# Reviewing a nanobody against an Alcaligenaceae transcriptional regulator

The surface this nanobody covers combines a hydrophobic patch between helices, a charged helical edge and the loop leading toward the C-terminus. It belongs to a predicted transcriptional regulator from Alcaligenaceae, possibly one domain of a larger protein.

Target sequence: MTKMVYSIGDLKELIGLSKWTVYDLIKKGEFPRPVQLSTNRVGWRDADVRRWLDERPQTTETLPS

Starting nanobody: EVQLLESGGGLVQPGGSLRLSCAASGFHFDFRAMSWVRQAPGKGPEWVSGITAVSGKTYYADSVKGRFTISRDNSKNTLYLQMNSLRAEDTAVYYCARNGINIGGGGYYLDYRGQGTLVTVSS

Here is the predicted structure of the unmutated complex.
Amino acid sequence: MTKMVYSIGDLKELIGLSKWTVYDLIKKGEFPRPVQLSTNRVGWRDADVRRWLDERPQTTETLPS
Amino acid sequence: EVQLLESGGGLVQPGGSLRLSCAASGFHFDFRAMSWVRQAPGKGPEWVSGITAVSGKTYYADSVKGRFTISRDNSKNTLYLQMNSLRAEDTAVYYCARNGINIGGGGYYLDYRGQGTLVTVSS
């Protein structure tokens, strides 16, 4: 699924982050802030979500199992 | 349900090549970074290579740099590992793995892996 702007439900489907996790990360400055779409509606730009995903650390590791 | 299914393993002579494939389903593949991990007999798992979801930036363990190439085809939900100039020490079960999303806890994390495909490099 690719959209210009994602809802909170879209984020849960795409990357598995709950509403509470997303807003906790925003509070910590660790997730992009949403844009206001209307009085009662916010969303996250596709570019911001994709940039955030690419910025996740990939090289410092503890191997699973 | 997340499924990762590796294929392409087999017996190959030193200096030979193999291409591993991993078919992914049950998640939005194009939003997830992916990795290859291997486990040689009697050893712990070793991270081999990784690729980011969006930009496709690639990373390699020093032991395989210049010989292995990770790639992905998001239209086919498939991850690849091209292995060239194979050596006896590359003998291992190779696992396709999905990276967890690092949310500030530090460290690399894999949240799912497949059943693996055996690569044996022997004369």

Every structure and binding effect here is computed rather than measured. Each candidate makes one edit to the incumbent, the best nanobody so far.

## Serine in place of Asp30

Against the starting design, serine in place of Asp30 is predicted to tie on binding. This CDR1 aspartate only grazes target Thr2 and Arg50, and serine grazes Arg50 alone, so there seems little to lose in this pose. Asp30 stays.

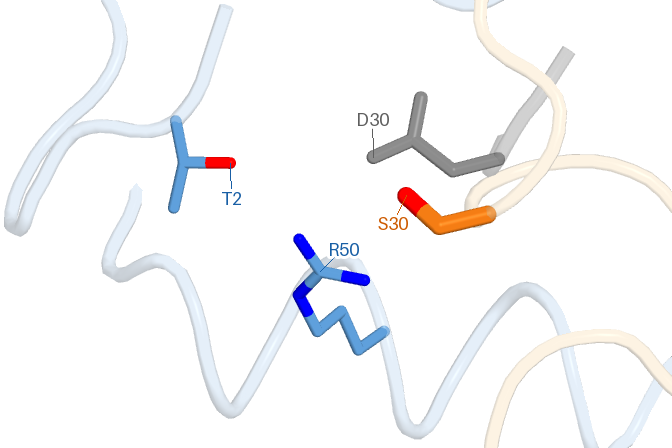
Serine (new, orange) in place of Asp30 (old, gray), with target Thr2 and Arg50 in blue. Throughout, dashed lines are the polar contacts of just the one model drawn; the text goes by what most predictions agree on, which may be fewer bonds.

## Tryptophan in place of Ile101

The sequence with tryptophan in place of Ile101 binds with unchanged predicted tightness. In CDR3, isoleucine rests against target Ile15, Trp52 and Arg56. Tryptophan adds target Leu17, Leu53 and a hydrogen bond to the Ile15 backbone. However, binder Ile103 loses target Trp52, which may offset the gain. Ile101 stays.

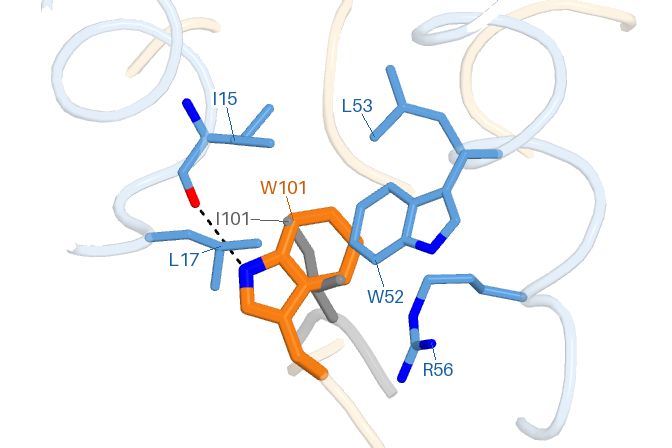
Tryptophan in place of Ile101, with target Ile15, Leu17 and Trp52.

## Threonine in place of Val54

With threonine in place of Val54, the modelled complex seems more tightly bound. Both CDR2 residues lie against target Arg50 and hydrogen-bond through their backbone to target Asp54. Threonine gives up packing against that aspartate, but its hydroxyl bonds to Arg50, and the backbone of binder Ala53 gains a bond to target Asp54. These polar additions plausibly suit the charged edge. The edit is carried forward.

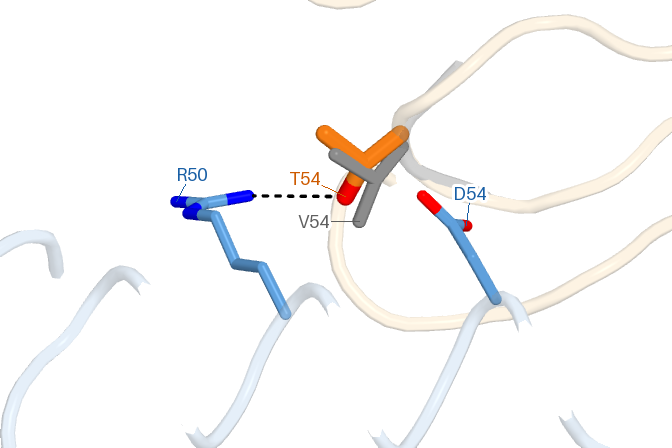
Threonine in place of Val54, with target Arg50 and Asp54.

## Tyrosine in place of Ala53

The variant with tyrosine in place of Ala53 is expected to bind less strongly than the incumbent. Alanine's backbone bonds to target Asp54, so this part of CDR2 may sit too close for a ring, although the variant yields no reliable structure to confirm that. Ala53 stays.

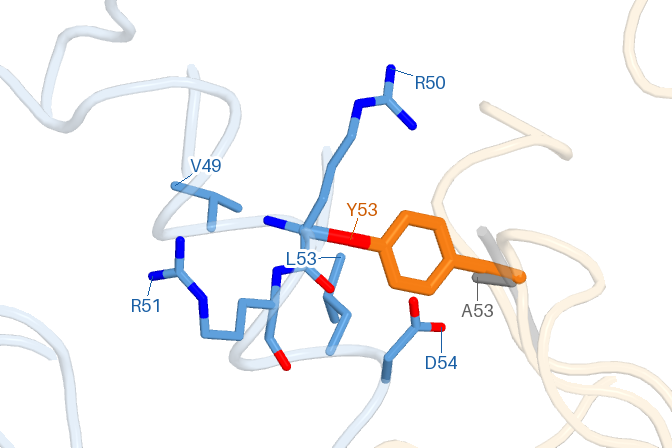
Tyrosine in place of Ala53, with target Arg50, Leu53 and Asp54.

## Glutamine in place of Ala33

Owing to glutamine in place of Ala33, the complex is predicted to strengthen. The CDR1 alanine scarcely reaches target Gln58. Glutamine hydrogen-bonds to that residue and to the target backbone at Leu53, Asp54 and Arg56, while binder Thr52 settles against target Asp54. A long amide that both donates and accepts bonds appears well matched to this helix end. This candidate becomes the incumbent.

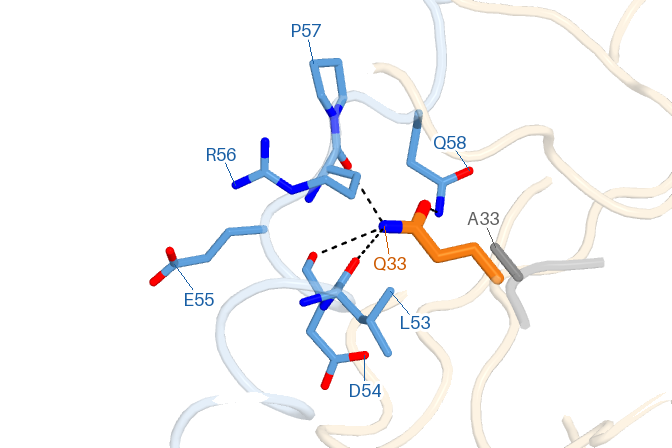
Glutamine in place of Ala33, with target Leu53 through Gln58.

## Arginine in place of Phe31

Against the incumbent, arginine in place of Phe31 loses heavily on predicted binding. The CDR1 ring nestles among target Tyr6, Leu14, Arg50 and Leu53. The variant cannot be placed with confidence, but putting a positive charge in a largely hydrophobic pocket beside another arginine is probably costly. Phe31 stays.

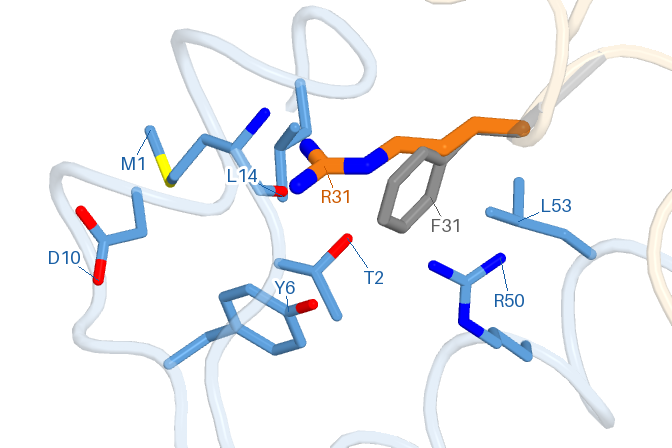
Arginine in place of Phe31, overlaid on the incumbent's pose, with target Tyr6, Leu14, Arg50 and Leu53.

## Histidine in place of Gln33

The sequence containing histidine in place of Gln33 is computed to bind more loosely. Histidine keeps the bond to the target's Leu53 backbone, loses those at Asp54 and Arg56, and merely leans on Gln58. Binder Thr52 and Tyr108 also shed contacts. The rigid ring apparently cannot reproduce the amide's geometry, and Gln33 stays.

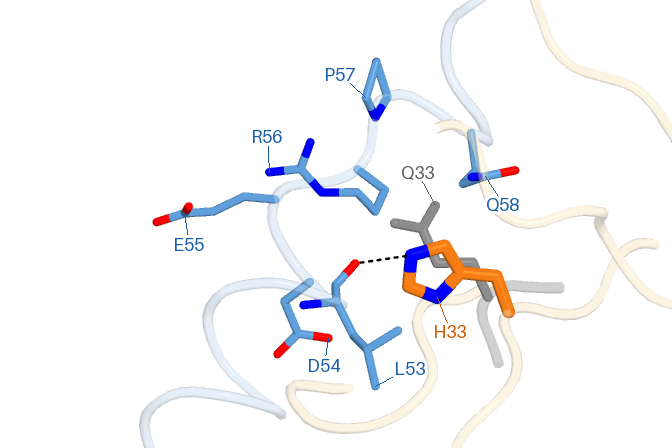
Histidine in place of Gln33, with target Leu53 through Gln58.

## Arginine in place of Ile103

With arginine in place of Ile103, the modelled complex seems more loosely bound. The CDR3 isoleucine touches target Leu17, whereas arginine finds no lasting partner, and contacts elsewhere both appear and disappear. A charged side chain probably suits this hydrophobic patch poorly. Ile103 stays.

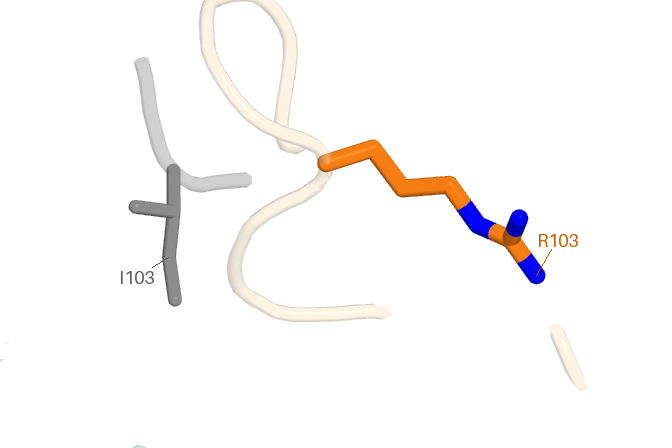
Arginine in place of Ile103, with the incumbent overlaid on the new pose and no target residue near enough to draw.

## Aspartate in place of Asn99

The variant with aspartate in place of Asn99 is predicted to bind less strongly. This CDR3 position loses its hydrogen bond to target Gln58, and binder Gln33 loses its bonds to the target backbone at Leu53 and Arg56. Exchanging a donor for a negative charge seems to unsettle the neighbouring network. Asn99 stays.

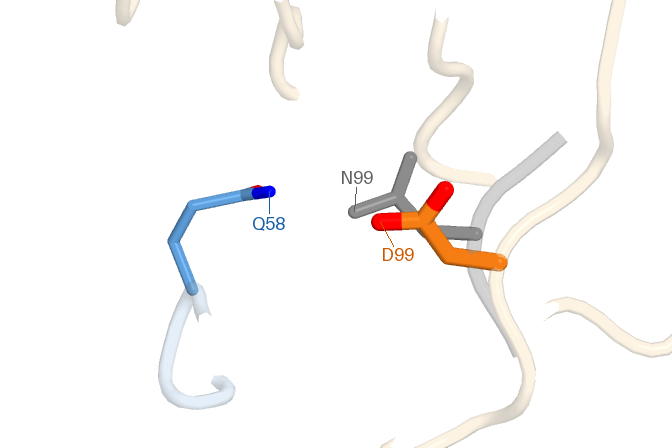
Aspartate in place of Asn99, with target Gln58.

## Isoleucine in place of Thr54

Isoleucine in place of Thr54 weakens the modelled complex. It preserves threonine's contacts and adds packing against target Asp54. Yet binder Asp30 loses the salt bridge and backbone hydrogen bond it makes to target Arg50 in the incumbent, and binder Gln33 loses its bond to target Leu53. The cost may therefore fall on CDR1. Thr54 stays.

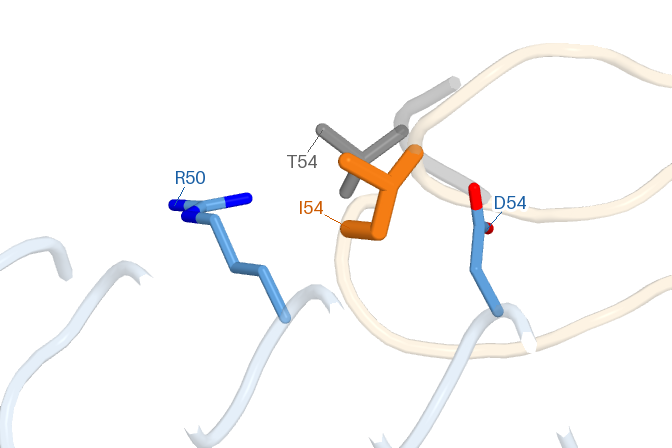
Isoleucine in place of Thr54, with target Arg50 and Asp54.

## Leucine in place of Ile101

Against the incumbent, leucine in place of Ile101 likely ties on computed binding. It keeps target Trp52 but trades Ile15, Leu53 and Arg56 for Leu17, while binder Phe31 picks up target Ile15. The patch seems to accept several hydrophobic shapes. Ile101 stays.

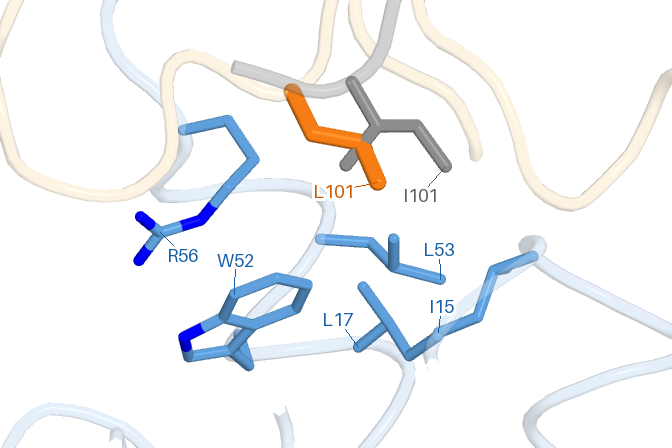
Leucine in place of Ile101, with target Ile15, Leu17 and Trp52.

## Asparagine in place of Asp30

The sequence with asparagine in place of Asp30 is expected to bind more loosely. Aspartate's salt bridge and backbone bond to target Arg50 give way to glancing contact with target Thr2 and Arg50. Since the two side chains are similar in size, charge is the likely difference. Asp30 stays.

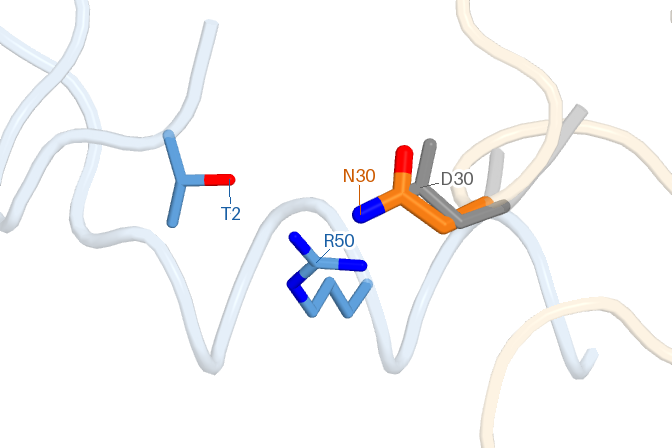
Asparagine in place of Asp30, with target Thr2 and Arg50.

## Asparagine in place of Tyr108

With asparagine in place of Tyr108, the modelled complex seems just as tightly bound. The CDR3 tyrosine lies along target Gln58 and Thr59, while asparagine only brushes Thr59 and Glu61. The ring's packing apparently brings little net benefit. The incumbent stands.

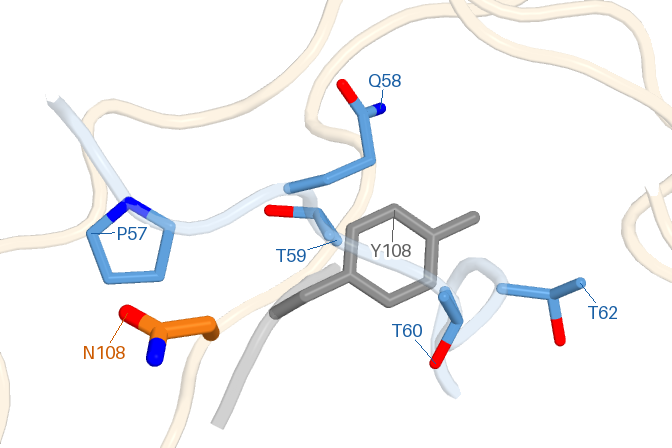
Asparagine in place of Tyr108, with target Gln58 and Thr59.

## Glycine in place of Asp30

The variant with glycine in place of Asp30 is predicted to bind less strongly. It too forfeits the salt bridge and backbone bond to target Arg50. Serine's earlier tie may reflect the starting design having no such bridge to lose. Asp30 stays.

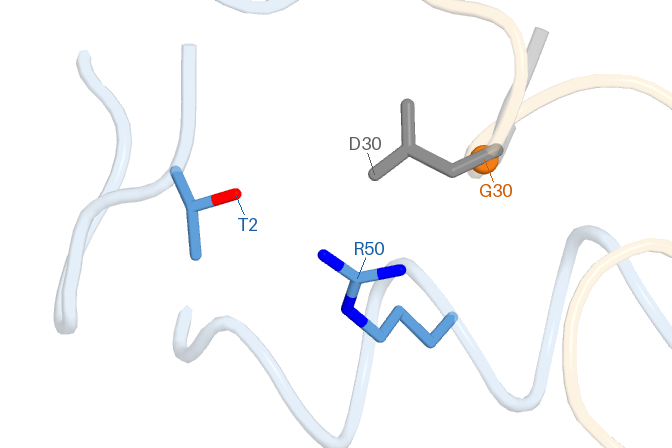
Glycine in place of Asp30, with target Thr2 and Arg50.

## Tyrosine in place of Ile103

Tyrosine in place of Ile103 leaves the complex's predicted strength about as before. The ring keeps target Leu17 and extends to Thr21, Leu25 and Trp52. The contacts do not explain why this wider coverage earns nothing. Ile103 stays.

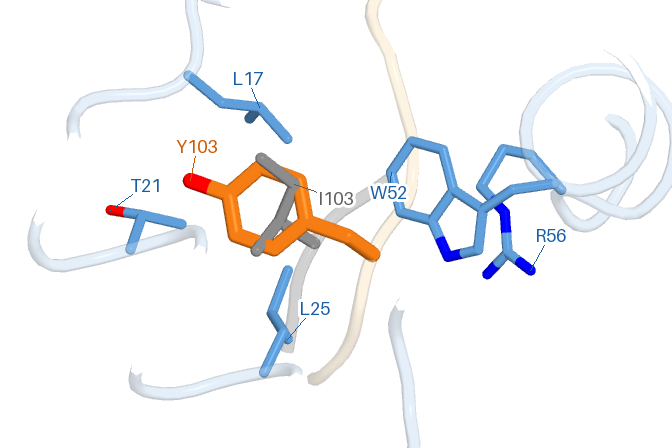
Tyrosine in place of Ile103, with target Leu17, Thr21, Leu25 and Trp52.

## Arginine in place of Asn99

Against the incumbent, arginine in place of Asn99 loses on predicted binding. It bonds to the target backbone at Arg56 and Pro57 and lies against Arg56 and Gln58, but drops asparagine's hydrogen bond to Gln58. That loss, or the extra positive charge, may outweigh the gains. Asn99 stays.

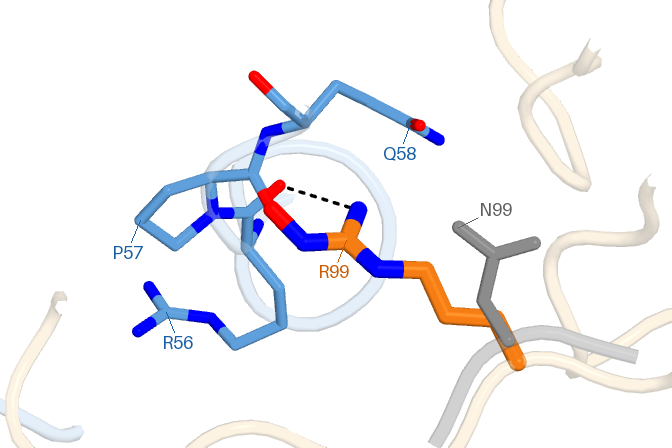
Arginine in place of Asn99, with target Arg56, Pro57 and Gln58.

## Serine in place of Tyr108

The sequence containing serine in place of Tyr108 binds with unchanged computed tightness. Serine gives up target Gln58, keeps Thr59 and adds a bond to it from its own backbone, apparently an even exchange. The incumbent stands.

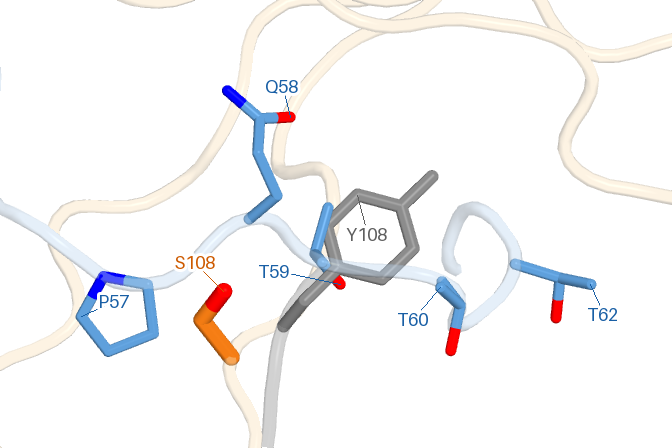
Serine in place of Tyr108, with target Gln58 and Thr59.

## Glycine in place of Tyr108

With glycine in place of Tyr108, the modelled complex seems far more tightly bound. Packing against target Gln58 and Thr59 fades to faint contact with them, Pro57 and Glu61, so contacts do not explain the gain. Because asparagine and serine only tie, removing the ring seems insufficient; glycine's backbone freedom may let CDR3 settle better. The edit is carried forward.

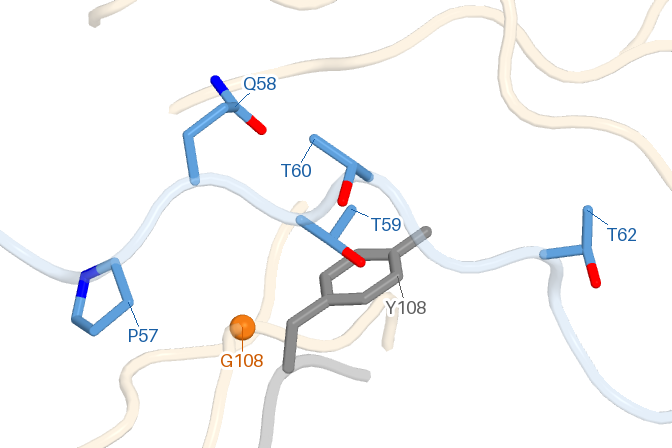
Glycine in place of Tyr108, with target Pro57, Gln58 and Thr59.

## Arginine in place of Ala53

The variant with arginine in place of Ala53 is expected to bind far less strongly. Alanine's backbone bond to target Asp54 gives way to a salt bridge and contacts with target Arg50 and Leu53, but the new charge sits close to that of Arg50. Binder His28, Asp30 and Phe31 all lose contacts. As tyrosine also loses here, crowding is a plausible cause, perhaps worsened by repulsion. Ala53 stays.

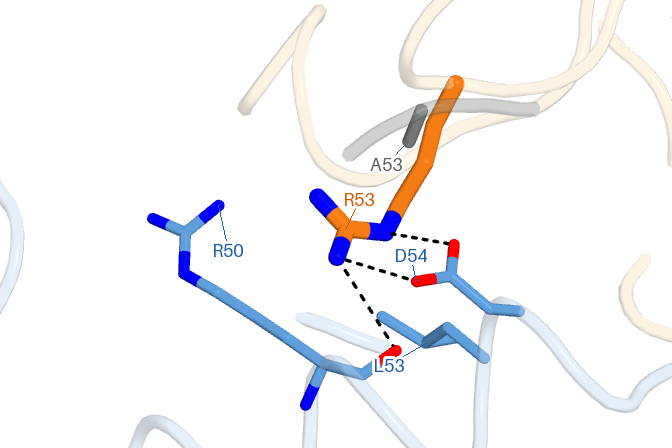
Arginine in place of Ala53, with target Arg50, Leu53 and Asp54.

## The resulting design and the target's preferences

The best design has threonine in place of Val54, glutamine in place of Ala33 and glycine in place of Tyr108. It is predicted to bind far better than the start, with moderate confidence in the modelled interface.

Final nanobody: EVQLLESGGGLVQPGGSLRLSCAASGFHFDFRQMSWVRQAPGKGPEWVSGITATSGKTYYADSVKGRFTISRDNSKNTLYLQMNSLRAEDTAVYYCARNGINIGGGGGYLDYRGQGTLVTVSS

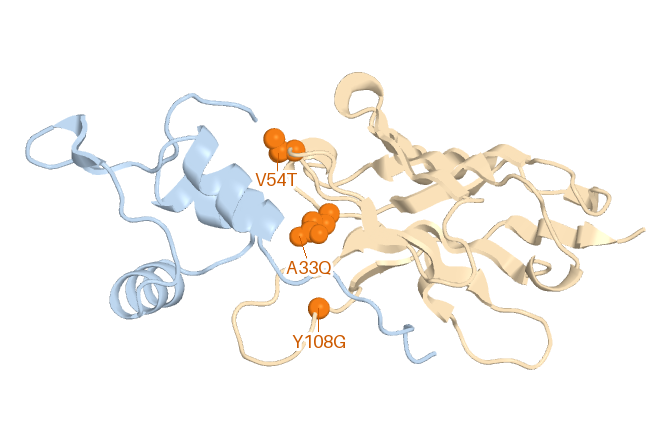
The final complex, with the target pale blue, the binder pale orange and the changed side chains as orange spheres.

On the hydrophobic patch, the predictions favor keeping binder Phe31 against target Tyr6, Leu14 and Leu53, with aliphatic or aromatic residues at binder positions 101 and 103. Larger rings at those two positions bring no clear gain.

Along the charged edge and loop, they favor precise polar partners: binder Asp30 and Thr54 at target Arg50, binder Gln33 at the exposed backbone of the helix end, and neutral binder Asn99 at target Gln58. They also favor a small alanine at binder position 53 and glycine at 108.

The binder edits they disfavor are arginine at 31 or 103, either charge at 99, bulk at 53, histidine at 33, isoleucine at 54, and removing the negative charge at 30 once its salt bridge has formed.